# Mutating a minibinder against an IS256 family transposase

The binder covered a surface with two parts: a largely hydrophobic helical face, and a sheet with an exposed edge strand. The target was a Bacillaceae IS256 family transposase, possibly a single domain of it. All structures and effects on binding described here came from a structural model and remain unverified predictions.

Target sequence: VEQLCGEKVSKSMVSELTKKLDPVVKEWANRPLDRQYYNYIYVDAMYIKVREYHRVVSKAVYIALGVNSQDRREILGFRVANRESKETWIEFFESLKSRGLQPPKLVISDAHEGLKAAITKSFLN

Starting binder, 87 residues: ERKIFNFVADGIEIEIEMSEETYEKLKEFFEDAAKSDNPTLREFGSFFLRYMSRFRRAEDEEEEFVYISEEEFQLMLEFLELMFDNQ

A model of the two together, with the target as the first chain:
């Protein structure tokens, strides 16, 4: 552990750590969301730009944070989108619903029409 | 308002940009991981917290790239794929 911070990281060290983390991250990412009710969810996107020579590729990563009735907060999930659109937001919300997320009382987001439409489609049906 | 991290790895320039609010939520996520009873998750959280400290406010600084070794970049990519690739 300390050697990852103060020493040269090797290919075998990377491979070994990744193998240990794979099942932990997958278990977290697929965990059921129906074990408690989230009164509110906050949704947002972060942006990653990759520049390779003259090419720029941009991706969005969606994030959802759930807040229960006791004001406890937890990240519900992440999802990469090749472009930010109503359709890719719906895919994200449906992935959360497939894990058992029930419609919250309120969805907090930056206001734009595509996201609002996706929220309505996914949670107000 | 916006938090930005610029880095170069393996000849590729990468910029990560997010709102202050998203930055704070991610930082909390990695802090919680770093306090986990699972030692592997602690390593994961501690690893990414080092990079969270490298984010700057978009309004305050000139663009400067942090150079990251090929091995650290590969580890970062593997973790991100595990976290973010839902396709």
């Amino acid at each position: 552990v300390e050697q990852l911070c103060g020493e040269k990281v090797s290919k075998s060290m990377v491979s070994e750590l990744t193998k240990k983390l794979d099942p932990v991250v997958k278990e977290w990412a697929n965990r059921p969301l129906d074990r408690q009710y989230y009164n509110y969810i906050y949704v947002d996107a972060m942006y990653i730009k990759v520049r390779e020579y003259h090419r720029v590729v941009s991706k969005a990563v969606y994030i959802a944070l759930g807040v229960n009735s006791q004001d406890r907060r937890e990240i519900l999930g992440f999802r990469v989108a090749n472009r930010e659109s109503k359709e890719t937001w719906i895919e994200f919300f449906e992935s959360l619903k497939s894990r058992g997320l029930q419609p919250p009382k309120l969805v907090i987001s930056d206001a734009h029409e595509g996201l609002k439409a996706a929220i309505t489609k996914s949670f107000l049906n | 308002e916006r938090k930005i991290f610029n880095f170069v790895a393996d000849g590729i320039e990468i910029e990560i940009e997010m709102s202050e609010e998203t930055y704070e939520k991610l930082k909390e996520f990695f802090e919680d991981a770093a306090k986990s009873d699972n030692p592997t998750l602690r390593e994961f959280g501690s690893f990414f917290l080092r990079y969270m400290s490298r984010f700057r406010r978009a309004e305050d600084e000139e663009e400067e790239f942090v150079y990251i070794s090929e091995e650290e970049f590969q580890l970062m990519l593997e973790f991100l794929e595990l976290m973010f690739d839902n396709q």

Binder strand 2 paired with the target's edge strand, helix 1 lay against the sheet, and helices 2 and 3 met the helical face. Each round mutated the best design so far, called the working design, and was compared with it.

## The helices and the paired strand

Round 1 combined Arg2Val in strand 1, Phe29Glu in helix 1 and Glu43Ile in helix 2. Predicted affinity was far lower, and the mutations were dropped. Originally, Arg2 had grazed target Tyr47, Phe29 had rested against Trp28 and Ile75, and Glu43 against Leu17. The mutant could not be placed reliably on the target. A charge in Phe29's hydrophobic site was a plausible cause, but no mutation was tested separately.

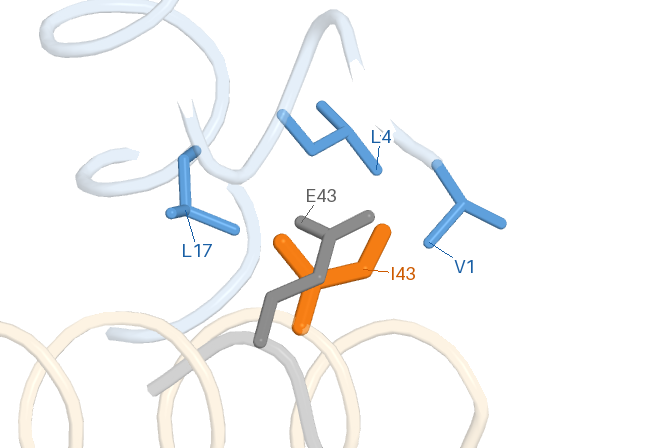
Glu43Ile near target Val1, Leu4 and Leu17, with the old side chain gray, the new one orange and target residues blue. Only one of the repeated predictions is pictured each time, with dashes for its possible hydrogen bonds; only those that persist from model to model count as bonds in the text.

Round 2 tried Glu13Val in strand 2, which left predicted affinity about the same and was not kept. Valine gave up the salt bridge and packing with target Arg51 but preserved the backbone hydrogen bond, suggesting that strand pairing mattered more here than charge.

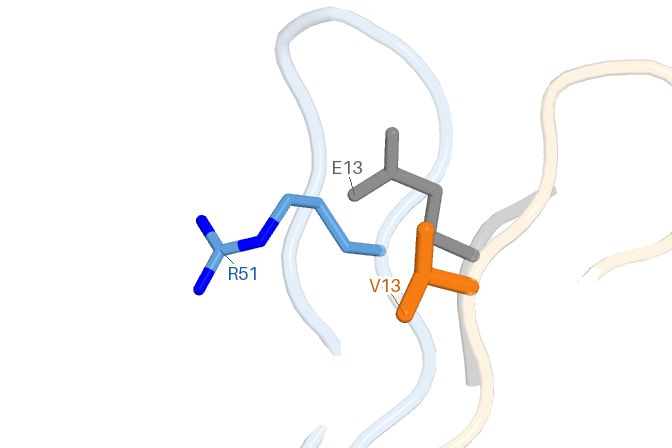
Glu13Val beside target Arg51.

In round 3, Phe84Tyr in helix 3 was predicted to weaken binding and was discarded. Phenylalanine had nestled among target Met46, Val61, Phe78 and Val80, whereas tyrosine held only Val80. The added hydroxyl probably fitted poorly in this nonpolar pocket.

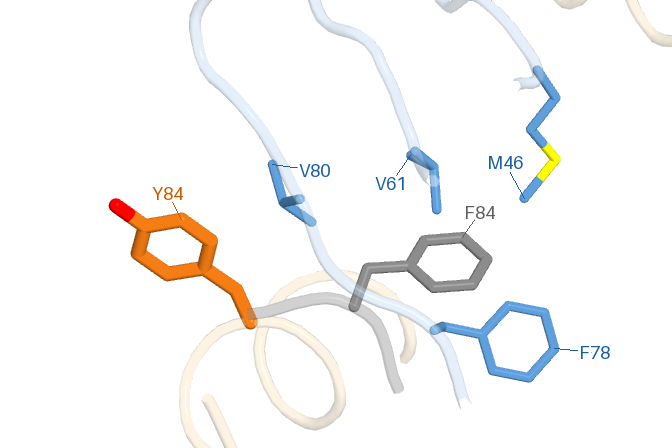
Phe84Tyr with target Met46, Val61, Phe78 and Val80.

## Helix 1 and helix 3

Round 4 introduced Lys25Phe in helix 1. It was predicted to improve binding and entered the working design. Lysine had leaned on target Leu65; phenylalanine kept that contact and also reached Arg73. The ring likely covered the leucine better while removing a positive charge near the arginine.

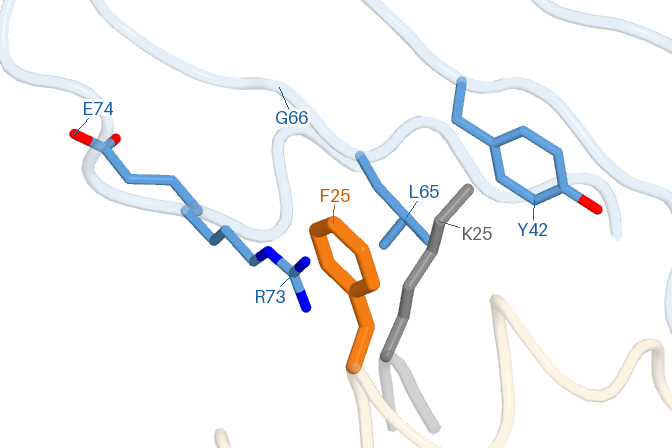
Lys25Phe among target Tyr42, Leu65, Gly66, Arg73 and Glu74.

Round 5, Glu70Asp in helix 3, made no appreciable difference to predicted affinity and was set aside. Neither acid touched the target consistently, although elsewhere binder Arg2 lost a salt bridge to target Asp44.

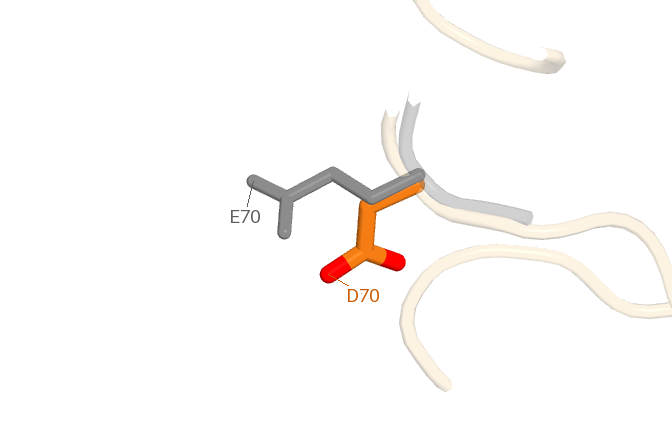
Glu70Asp, with no target residue close enough to draw.

Round 6 brought together Asp10Asn in a loop with Leu80Val and Asp85Arg in helix 3. Predicted affinity was higher, and all three were carried forward. Positions 10 and 80 had no lasting target contact before or after. Asp85 had none either, but Arg85 formed a salt bridge with target Asp22. Elsewhere, binder Glu28, Phe29 and Leu41 gained packing, while Glu71 and Glu72 lost it. The new charge pair was a reasonable explanation, though its share was never isolated.

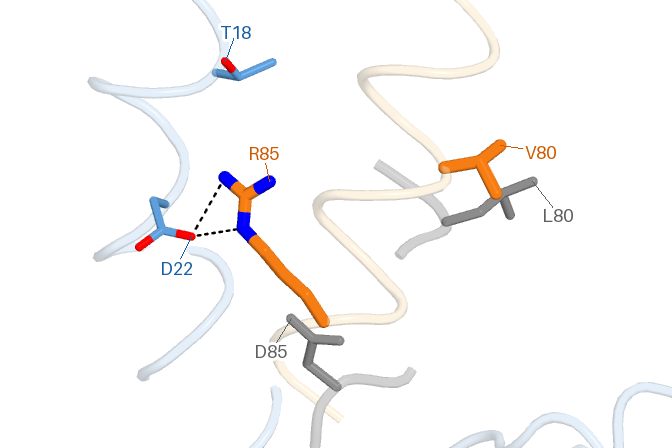
Asp85Arg and Leu80Val, with target Thr18 and Asp22.

## The helical face and the strand edge

Round 7 tested Arg50Leu in helix 2, which was predicted to impair binding and was not adopted. Arginine had only brushed target Glu2 and Cys5, and leucine made no stable contact. A lost attraction to Glu2 may have contributed, but such faint contacts explained little.

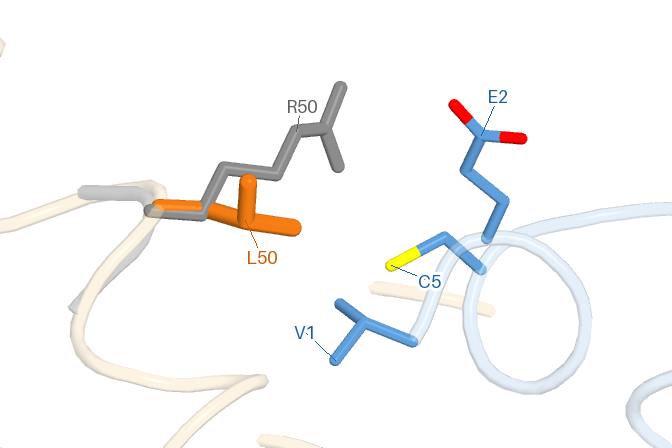
Arg50Leu near target Val1, Glu2 and Cys5.

With Glu78Arg in helix 3, round 8 gave a far lower predicted affinity, and the working design stood. Glutamate had rested on target Val14. Arginine instead lay against Thr18 and formed a salt bridge with Asp22, already the partner of binder Arg85. The binder shifted, losing links from its Arg2 and Ser19 to target Asp44. The new salt bridge apparently came at the expense of the wider fit.

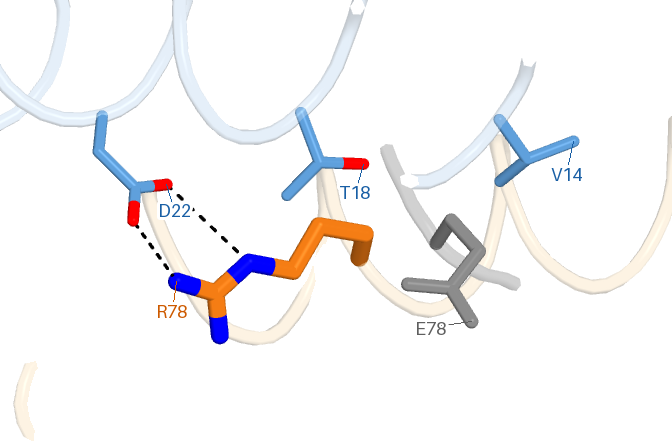
Glu78Arg with target Val14, Thr18 and Asp22.

In round 9, Ile16Phe in strand 2 was predicted to weaken binding severely and was rejected. Isoleucine had lightly touched target Tyr47 and Ile48, and phenylalanine pressed more fully on Ile48. However, binder Glu28, Phe29 and Asn86 lost their respective contacts with target Arg73, Trp28 and Asp22. The larger ring may have disturbed how the helices sat.

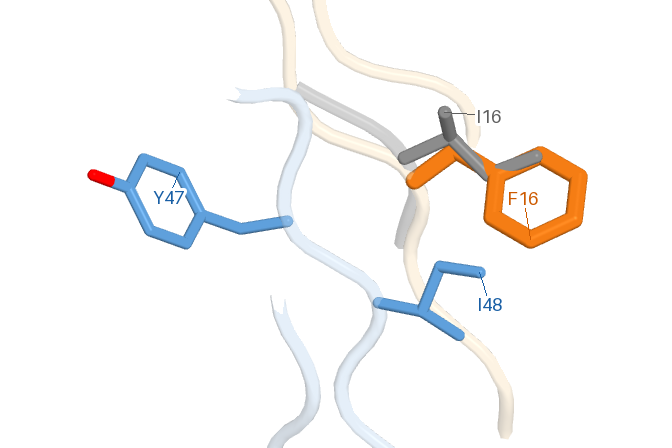
Ile16Phe beside target Tyr47 and Ile48.

Round 10 made Thr40Ala in helix 2. Binding was predicted to strengthen, so the mutation joined the working design. Threonine had contacted target Leu17 and Leu21; alanine kept only Leu21, while binder Glu43 gained packing against Leu4. A small, helix-favoring side chain perhaps let helix 2 settle more comfortably on these leucines.

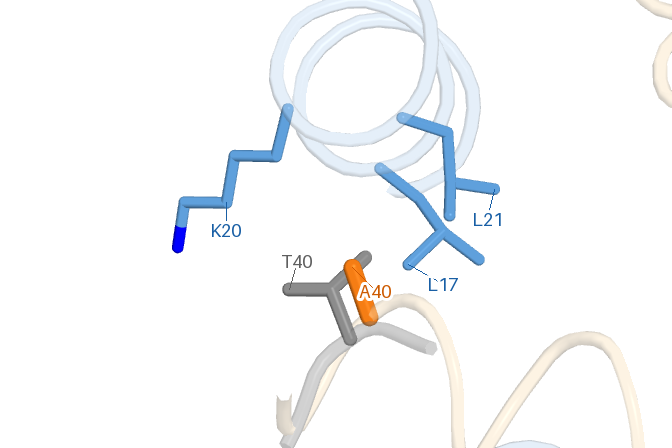
Thr40Ala near target Leu17, Lys20 and Leu21.

## Along helix 3 and its neighbors

Round 11 repeated Glu70Asp on the updated working design. Predicted affinity was essentially unchanged, and glutamate stayed. Once again, neither side chain engaged the target.

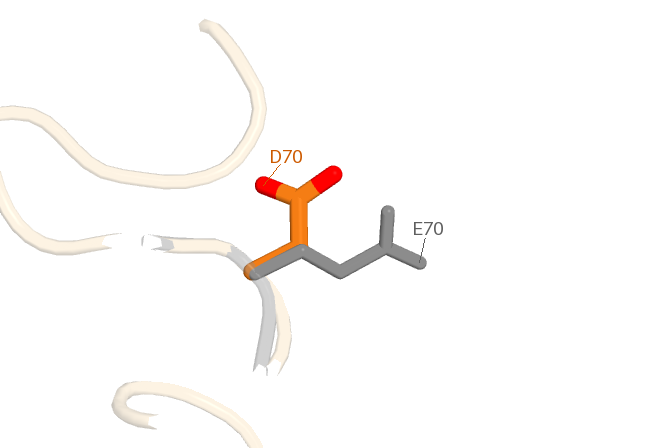
Glu70Asp, with no target residue within drawing range.

Met83Leu in helix 3, tried in round 12, was predicted to be about neutral and was not retained. Methionine had spanned target Val25, Trp28 and Phe78, while leucine reached only Phe78. A shorter hydrophobic side chain seemed sufficient.

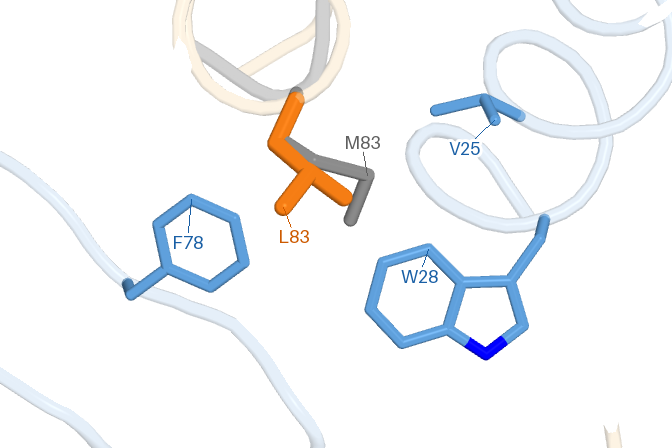
Met83Leu with target Val25, Trp28 and Phe78.

Round 13 joined Ile14Leu in strand 2 to Glu78Ala and Leu82Ala in helix 3. The set was predicted to impair binding and was dropped. Ile14 had packed against target Val50, Glu78 against Val14, and Leu82 against Leu21, Asp22 and Val25. Each replacement made only glancing contacts, and binder Phe79 lost its hold on target Leu17. Packing thus thinned on both strand and helix, and this round could not apportion the cost.

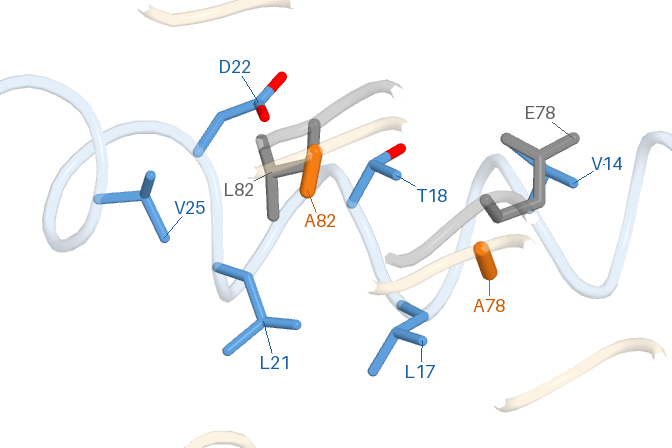
Leu82Ala and Glu78Ala facing target Val14, Leu17, Thr18, Leu21, Asp22 and Val25.

For round 14, Ser46Phe in helix 2 left predicted binding much as it was and was not kept. Serine had just grazed target Val1, and the ring found no consistent partner.

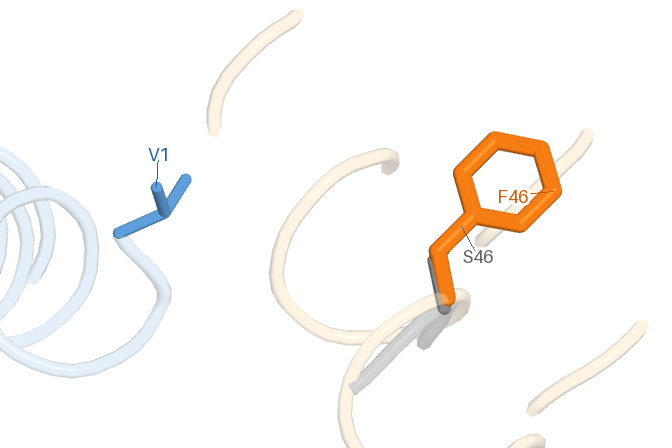
Ser46Phe near target Val1.

Round 15 took Leu82Ala alone. Predicted affinity held about level, and leucine remained. Alanine lost target Leu21 and only skimmed Asp22 and Val25, so Leu82's extensive packing appeared dispensable by itself.

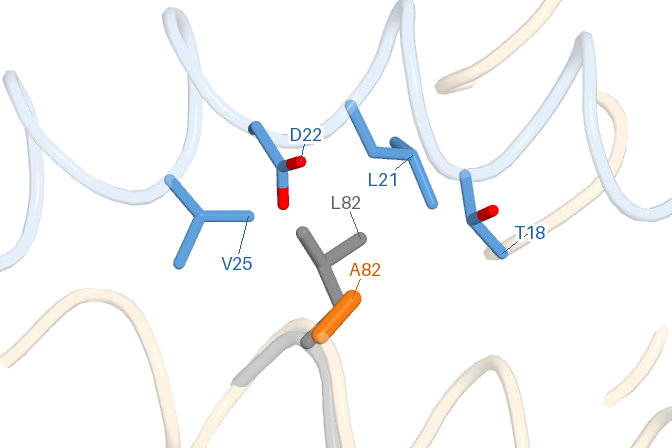
Leu82Ala with target Thr18, Leu21, Asp22 and Val25.

Round 16 isolated Glu78Ala, which also had no clear effect on predicted affinity and was not adopted. Packing against target Val14 faded to light contact with Val14 and Thr18. This suggested that round 8's penalty arose from adding arginine rather than losing glutamate. Round 13's cost could have come from Ile14Leu or from the mutations acting together.

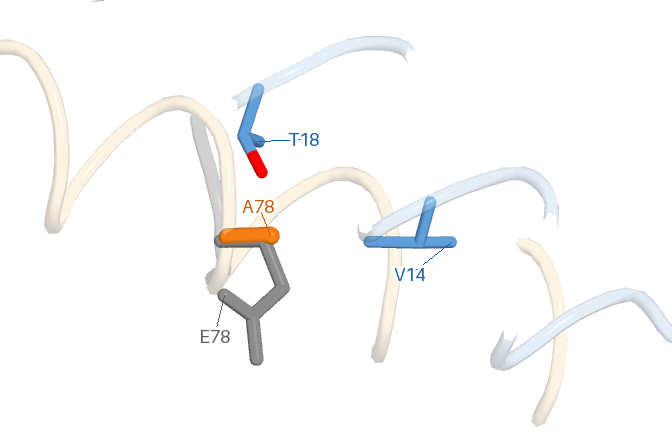
Glu78Ala near target Val14 and Thr18.

## The whole interface

The best design overall was that of round 10, carrying Asp10Asn, Lys25Phe, Thr40Ala, Leu80Val and Asp85Arg. Its predicted affinity was far higher than that of the starting binder, and its interface was modelled with confidence.

Final binder: ERKIFNFVANGIEIEIEMSEETYEFLKEFFEDAAKSDNPALREFGSFFLRYMSRFRRAEDEEEEFVYISEEEFQLMLEFVELMFRNQ

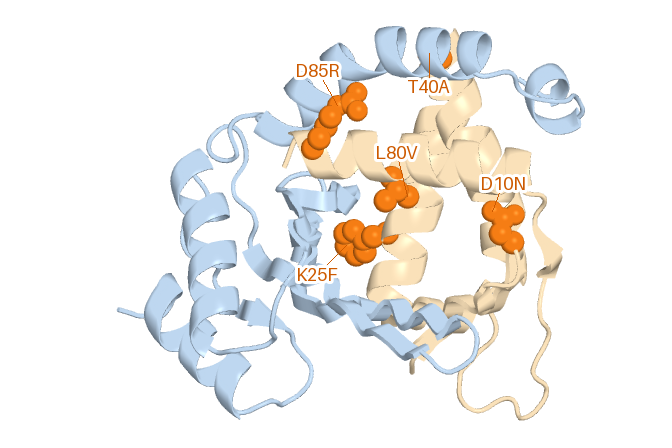
The final complex, with the target pale blue, the binder pale orange and side chains that differ from the start as orange spheres.

The predictions favored a binder whose positions 13, 15 and 17 paired through the backbone with target Arg51, Lys49 and Tyr47, with isoleucine retained at 14 and 16. Binder Arg2, Ser19 and Thr22 supplied polar partners for target Asp44. Phenylalanine suited position 25, against target Leu65 and Arg73, and position 84, in the pocket of target Val61, Phe78 and Val80. Binder Phe29 covered target Trp28 and Ile75, though it was never varied alone.

On the helical face, the predictions favored a small residue at binder position 40, arginine at 50 and, less certainly, arginine at 85 opposite target Asp22. Binder positions 13, 46, 70, 82 and 83 tolerated the single mutations tried, and 78 tolerated alanine. The changes to avoid were an aromatic ring at 16, leucine at 50, arginine at 78, a hydroxyl on the ring at 84, and the combinations from rounds 1 and 13.